Client: The target is a polyketide cyclase from Micrococcales, possibly just one domain of it. Its site mixes greasy side chains with arginines and aspartates, so how does a minibinder cover the former without burying the latter unpaired?

Target sequence: MIHDDIVSQETYWEVASVPVVTQGRAVIDVPASTAWALLADYANDPLWRKGVTRMDQRPQGLVCDGAHVVEELRILGRTVVTQIELHDVQPGTSFAWRAIDGPGAHGTRAIIPLGSARCEIRTYREITLRGLDRLLHPVVSWSMARTERDDLRRAAALVAEHAASR

Starting binder: QEDEDRERRIRDLEEIKDAFLSLLSDDDDDDDDDDDDEELIRETLEDYFRIAIKHASDPKVNFGSVLASFVYYSN

Predicted starting complex, target first:
Amino acid sequence: MIHDDIVSQETYWEVASVPVVTQGRAVIDVPASTAWALLADYANDPLWRKGVTRMDQRPQGLVCDGAHVVEELRILGRTVVTQIELHDVQPGTSFAWRAIDGPGAHGTRAIIPLGSARCEIRTYREITLRGLDRLLHPVVSWSMARTERDDLRRAAALVAEHAASR
Amino acid sequence: QEDEDRERRIRDLEEIKDAFLSLLSDDDDDDDDDDDDEELIRETLEDYFRIAIKHASDPKVNFGSVLASFVYYSN
Repeated sequence: MIHDDIVSQETYWEVASVPVVTQGRAVIDVPASTAWALLADYANDPLWRKGVTRMDQRPQGLVCDGAHVVEELRILGRTVVTQIELHDVQPGTSFAWRAIDGPGAHGTRAIIPLGSARCEIRTYREITLRGLDRLLHPVVSWSMARTERDDLRRAAALVAEHAASR
Repeated sequence: QEDEDRERRIRDLEEIKDAFLSLLSDDDDDDDDDDDDEELIRETLEDYFRIAIKHASDPKVNFGSVLASFVYYSN
């Protein structure tokens, strides 16, 4: 008997997976169209998402179906480049994204009008933890929720500042 | 060789652990009700990395997905 042999259990662990899901909401006293113009253009993400150093969406501009985004991040002391593809774009309202590389990841951003002068930003993020990383579920869940909260706070501030300078 | 690869993997794991623990320390001012969660998160991280370091010589144990997992939650 291999004593505390994790090898055979590691093979099982490598194929098993669990999702981490995070949702965020923020209400902003600006029209939905103002928020969309800023938050549905990935070129603006470095202004409000912590750690994002470069964003390259093709084609440039507001999100559209089939657009590709190359994202450069500095996280945990390292520089990482990721690629996502955009889909299910509803102009002025919402879009979905999914990771092209790496572990499974996907999500959405939406801007919901709350009358002519207010809106709600909504985000959804889901990633897949596999193998040994499943032990990190509470850490990743906490980190994702904290990051989303902080980023949405900055997004709301950016949108409000932009509206005031018009 | 194998010893050098293991030492490099351990060093990388320790750097990632230290960077994450530093993030926990930076999260103090605006939200006071995270203190109990922070202790649990710190203990979980220490346990995870202890296991990962123990298996640093095993190429089947994938440590790269930890970093990638944190990257994708930023989108």

Consultant: The starting design uses three helices. The first lies against the target's Leu76, Arg78 and Trp142, the second follows its helical stretch from Leu132 to Trp142, and the third reaches in among its strands. Every structure and binding effect here is computed, so however plausible, none is a measurement.

Client: With the F20H+A52I+N75I variant, does the binder become less sticky toward the target?

Consultant: Yes, it is predicted to be less sticky. In the starting binder, Phe20 rests on the target's Leu76, Val139, Trp142 and Ser143, Ala52 grazes Leu132, and Asn75 hydrogen-bonds to Arg49. Polar histidine may suit that greasy patch poorly, but the variant has no reliable pose, so the cause is uncertain.

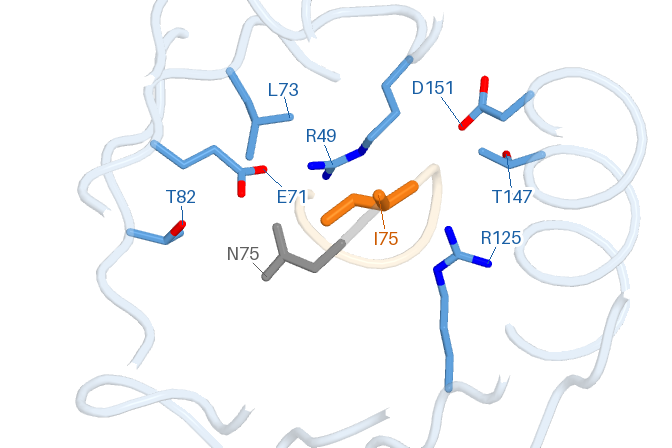
N75I near target Arg49, Glu71 and Arg125, with the variant laid onto the earlier pose, the old side chain gray, the new one orange and target residues blue. Here and below, any dashes link polar atoms that lie close in one sampled model; the text goes by what most predictions agree on, which may be fewer bonds.

Client: Label L23Y+Y48H+Y72W as gain, loss or neutral for binding.

Consultant: A predicted loss, again without a trustworthy pose. Binder Leu23 ordinarily touches the target's Leu76, while binder Tyr48 and Tyr72 combine packing with hydrogen bonds to target Asp133 and Asp101, respectively. Any of the replacements could upset that fit.

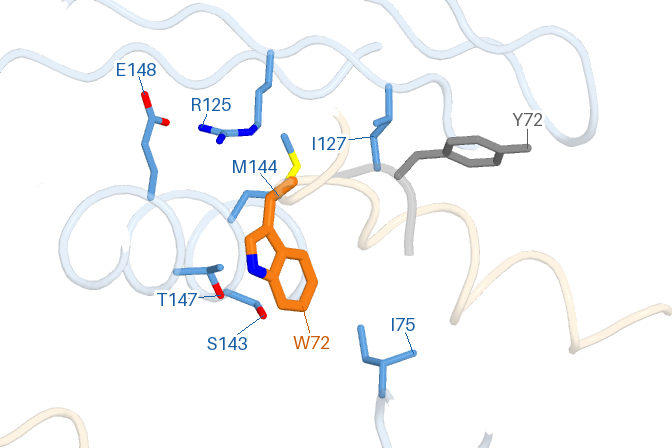
Y72W, with the variant laid onto the earlier pose, near target Ile75, Arg125, Ile127 and Met144.

Client: Is I41W+S65R an upgrade over the running best?

Consultant: No, it is a predicted downgrade. Tryptophan at binder position 41 keeps the target's Val139 and Trp142 and adds Pro138, while Arg65 gives up serine's hydrogen bond to target Asp133 and only brushes Pro103. Either side chain may be too bulky.

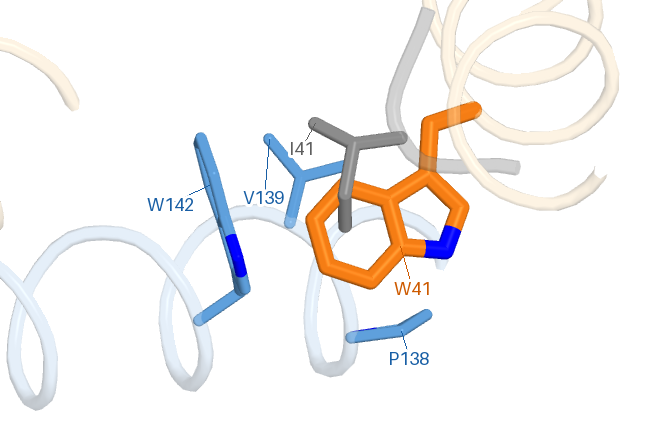
I41W beside target Pro138, Val139 and Trp142.

Client: Would N62Q+F70Y count as affinity-maturing?

Consultant: No, predicted affinity stays about flat. The binder's Gln62 skims target Leu132 and Asp133, where asparagine makes no lasting contact. Tyr70 trades phenylalanine's target partners, Leu76, Val140 and Ser143, for Pro103 and Ile127, so the ring apparently finds another resting place.

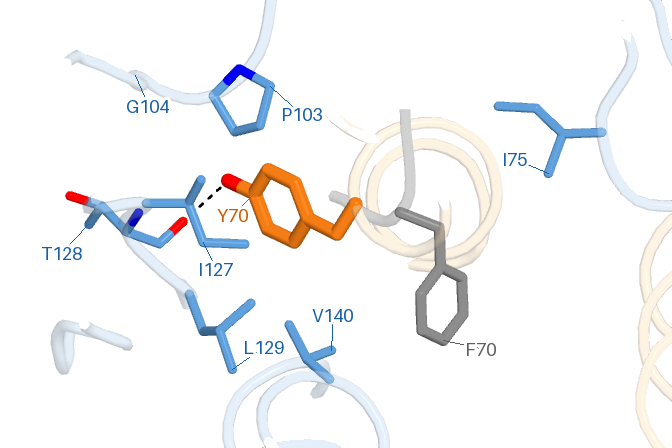
F70Y among target Ile75, Pro103, Ile127 and Val140.

Client: Does D58S+N75V make the binder less sticky?

Consultant: No, it is predicted to be about equally sticky. Binder position 58 stays clear of the target. Val75 loses asparagine's hydrogen bond to target Arg49, keeps the backbone bond to Arg109, and nestles against Tyr42, Ile84 and Trp97. Nonpolar contact may offset the lost bond.

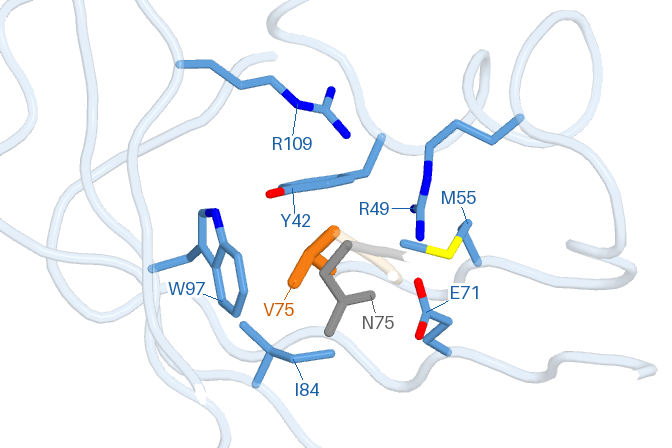
N75V near target Tyr42, Arg49, Ile84, Trp97 and Arg109.

Client: Gain, loss or neutral for D12S+A68V?

Consultant: Neutral, as modelled. The binder's Ser12 gives up aspartate's salt bridge to target Arg78, and position 68 shifts from target Pro103 to Val80. Binder Ser65 also loses its bond to target Asp133, suggesting that neither polar link is indispensable.

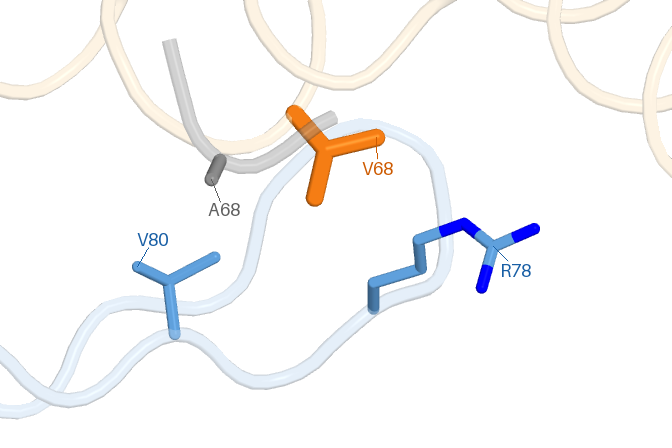
A68V near target Arg78 and Val80, with the old binder laid onto the new pose.

Client: Is K60H+S74V an upgrade?

Consultant: No, it is a predicted sideways move. Neither residue at binder position 60 holds on to the target. Val74 retains the backbone hydrogen bond to target Arg49 and adds packing on Leu73 and Ile75, but binder Leu67 comes off target Leu76, which may cancel the benefit.

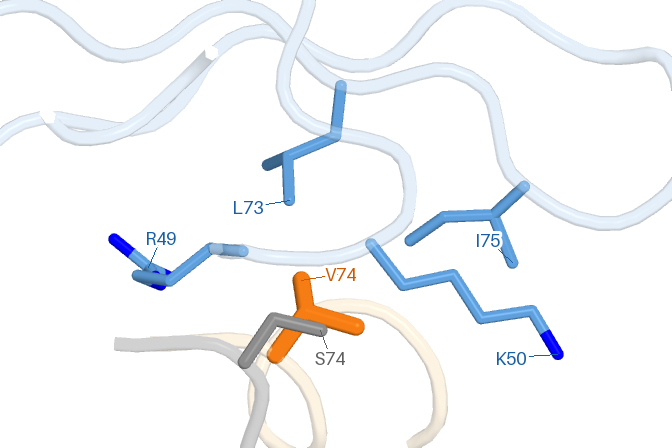
S74V beside target Arg49, Leu73 and Ile75.

Client: Does L45M+L67I mature affinity?

Consultant: No, computed affinity is essentially unchanged. The binder's Met45 meets target Val139 as leucine does, and Ile67 keeps target Arg78 but loses Leu76. Both substitutions preserve hydrophobic character, perhaps explaining the tolerance.

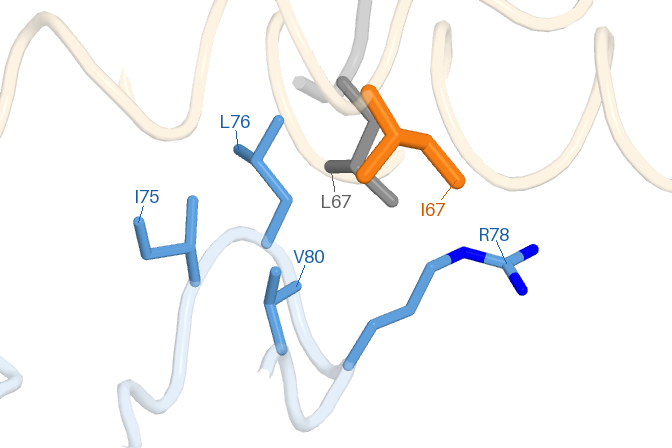
L67I near target Leu76, Arg78 and Val80.

Client: With I41L+L45V, does the binder become less sticky?

Consultant: No, it is predicted to become stickier, and this is now the running best. Binder Leu41 adds target Pro138 to Val139 and Trp142, while the smaller Val45 still touches Val139. Binder Leu23 shifts from target Leu76 toward Trp142. Tryptophan at 41 also reaches Pro138, in a weaker variant, so the pair's overall fit probably matters more than that contact.

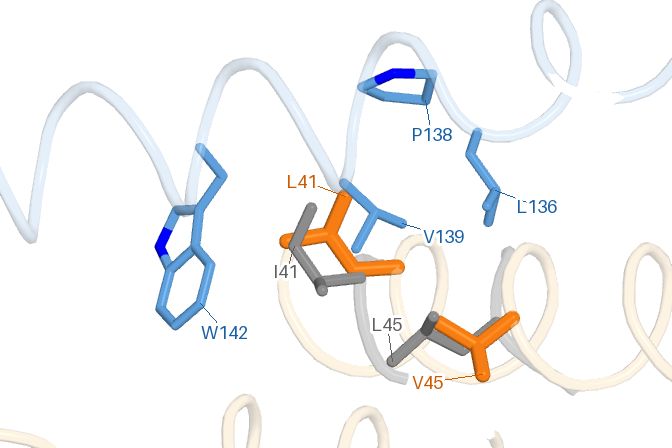
I41L and L45V against target Leu136, Pro138, Val139 and Trp142.

Client: How would you label I16L+Y73A?

Consultant: A predicted gain, and both substitutions carry forward. The binder's Leu16 moves from target Arg78 to Leu76, a natural nonpolar partner. Ala73 keeps the backbone bond to target Arg125 and the contact with Met144, so the tyrosine ring seems unnecessary. Binder Asn75 also switches its hydrogen bond from target Arg49 to Tyr42. The credit cannot be divided.

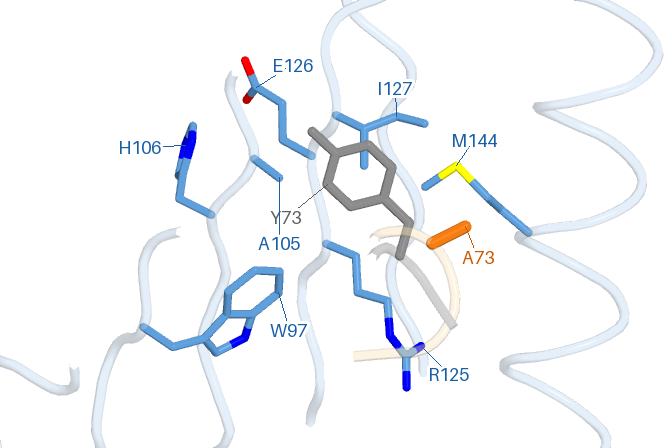
Y73A near target Trp97, Arg125, Ile127 and Met144.

Client: Is L23E+L41Y+Y48F an upgrade over that running best?

Consultant: No, it is a large predicted downgrade. Binder Glu23 puts a charge beside target Leu76 and loses leucine's light touch on Trp142. Tyr41 keeps leucine's partners but is bulkier. Phe48 still packs on target Leu132 and Leu136, adding Leu135, yet lacks the hydroxyl that bonds to Asp133. All three could contribute.

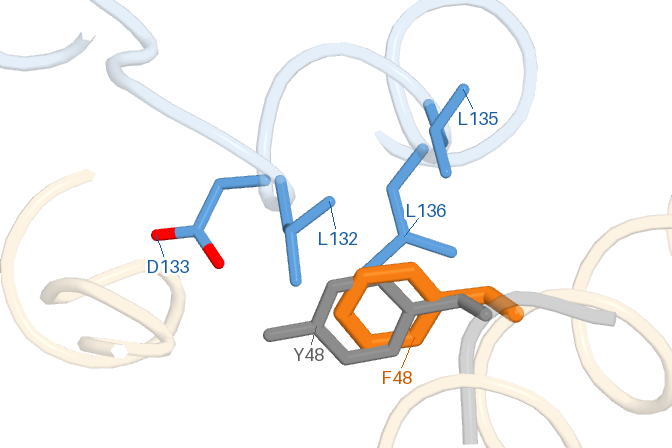
Y48F beside target Leu132, Asp133, Leu135 and Leu136.

Client: Would L23M+L41P be affinity-maturing?

Consultant: No, it sharply erodes predicted affinity. Binder Met23 makes glancing contacts much as leucine does, but Pro41 loses hold of target Pro138, Val139 and Trp142. Proline also disrupts helical hydrogen bonding, making it the likelier cause. Meanwhile, binder Asp30 comes close to the like-charged target Asp150.

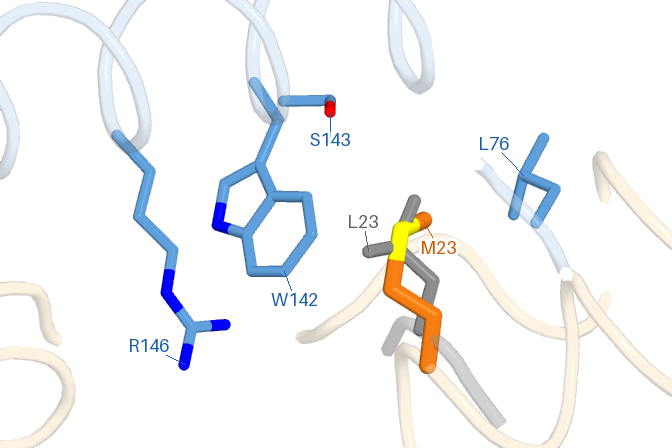
L23M near target Leu76, Trp142, Ser143 and Arg146.

Client: Does L41P+V45Q leave the binder less sticky?

Consultant: Yes, far less sticky by prediction, with no dependable pose. Both binder positions ordinarily cover target Val139. Proline may distort the second helix, while glutamine brings a polar amide to a greasy surface. This second setback with Pro41 strengthens the suspicion without isolating it.

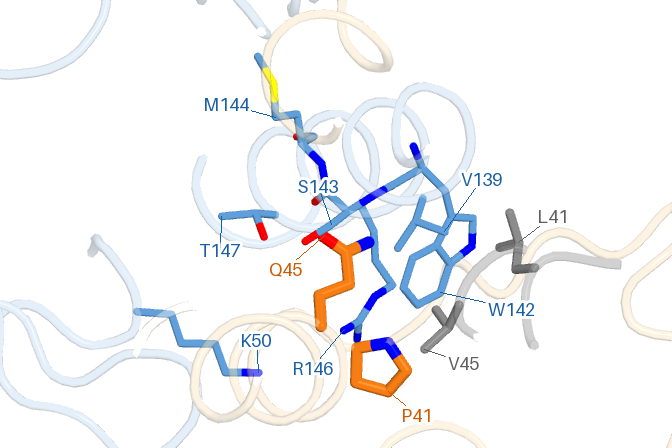
V45Q and L41P, with the variant laid onto the earlier pose, near target Val139, Trp142 and Arg146.

Client: Is D12E+L40Y+V71A a gain, a loss or neutral?

Consultant: A predicted gain, making this the running best. Binder Glu12 only grazes target Arg78, as aspartate does by now. Tyr40 reaches target Pro138, where leucine has no stable contact. Ala71 keeps target Val80 but releases Leu73 and Thr82, while binder Tyr72 gains target Gln83 and binder Asn75 gains a hydrogen bond to Arg109. The smaller side chain may let the third helix settle better.

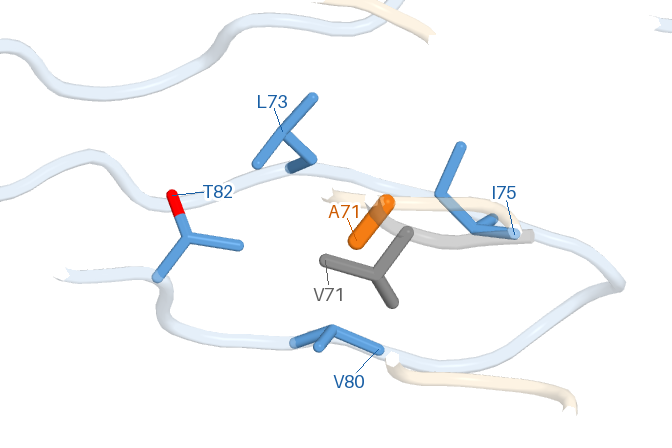
V71A among target Leu73, Ile75, Val80 and Thr82.

Client: Is Y40E+S65N an upgrade?

Consultant: No, the prediction is a sideways move. Binder Glu40 loses target Pro138, and Asn65 reduces the hydrogen bond with target Asp133 to a faint touch. A new salt bridge from binder Asp26 to target Arg146 may compensate, or the lost contacts may matter little.

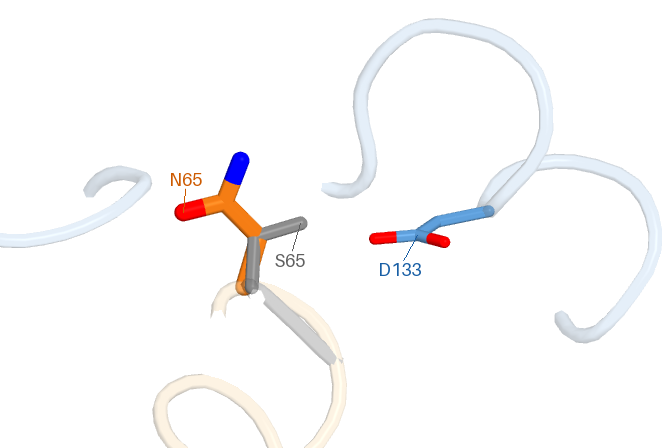
S65N beside target Asp133.

Client: Does Y48M+F70Y mature affinity?

Consultant: No, predicted affinity falls steeply. Binder Met48 keeps target Leu136 and picks up Leu135, but loses Leu132 and the Asp133 bond. Tyr70 exchanges target Val140 for Met144 and hydrogen-bonds to Ser143. Since F70Y is tolerated in an earlier variant, removing Tyr48 is the stronger suspect, though the ring at 70 sits differently here.

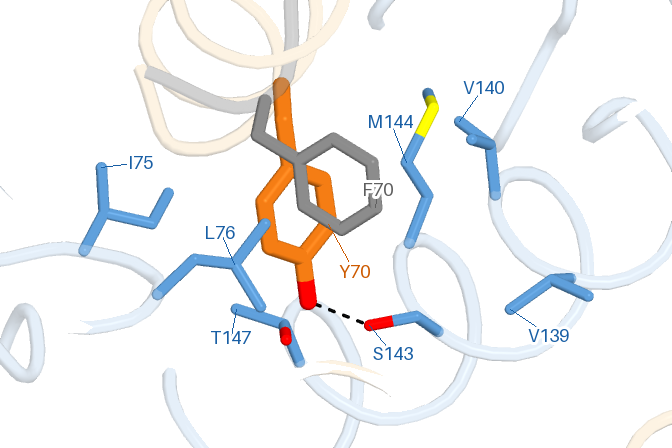
F70Y among target Ile75, Leu76, Val140, Ser143 and Met144.

Client: With T44I+H55N+Y72F, does the binder become less sticky?

Consultant: No, it is expected to be about as sticky. Binder Ile44 adds target Leu136 to Pro138 and Val139, and position 55 stays off the interface. Phe72 loses tyrosine's hydrogen bonds to target Gln83 and Asp101, but keeps most of its packing and adds Trp97 and Pro103. Extra nonpolar contact may balance the missing bonds.

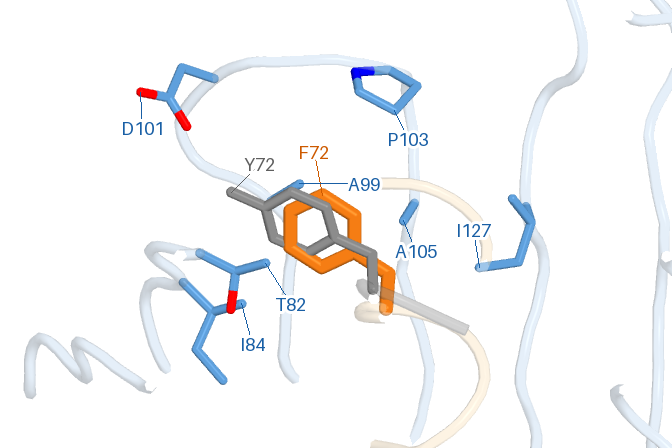
Y72F among target Thr82, Ile84, Ala99, Asp101 and Pro103.

Client: Which design is best overall?

Consultant: The one carrying D12E+I16L+L40Y+I41L+L45V+V71A+Y73A. It is predicted to bind far better than the start, with a confidently modelled interface.

Final binder: QEDEDRERRIRELEELKDAFLSLLSDDDDDDDDDDDDEEYLRETVEDYFRIAIKHASDPKVNFGSVLASFAYASN

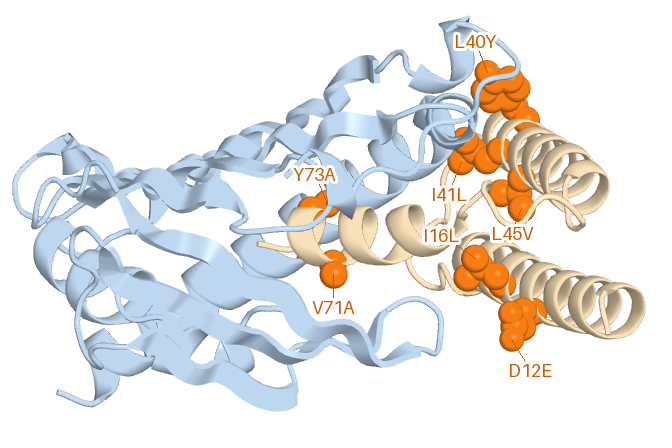
The whole final complex, with the target pale blue, the binder pale orange and side chains that differ from the start as orange spheres.

Client: So what does this target want from a binder?

Consultant: The predictions favor hydrophobic cover of its exposed helices and its Leu76 loop. Binder Leu41 and Val45 suit the target's Pro138, Val139 and Trp142 patch, while binder Phe20, Leu23 and Phe70 surround target Leu76. At binder position 48 they favor tyrosine, which lies on target Leu132 and Leu136 while bonding to Asp133. Every variant replacing it fares worse, though always with other substitutions present.

In the binder's third helix, they favor alanines at 71 and 73 flanking tyrosine or phenylalanine at 72, which packs on target Thr82, Ile84 and Ala99. The binder's terminal backbone pairs with target Arg49, Arg109 and Arg125, and Asn75 adds side-chain bonds, although valine there is tolerated. Binder positions 12, 40 and 65 appear more forgiving.

The predictions argue against proline or large aromatics at binder position 41, and against polar or charged residues at 20, 23 and 45. Because the substitutions come in groups, these remain inferences, but added contacts alone are a poor guide to predicted binding.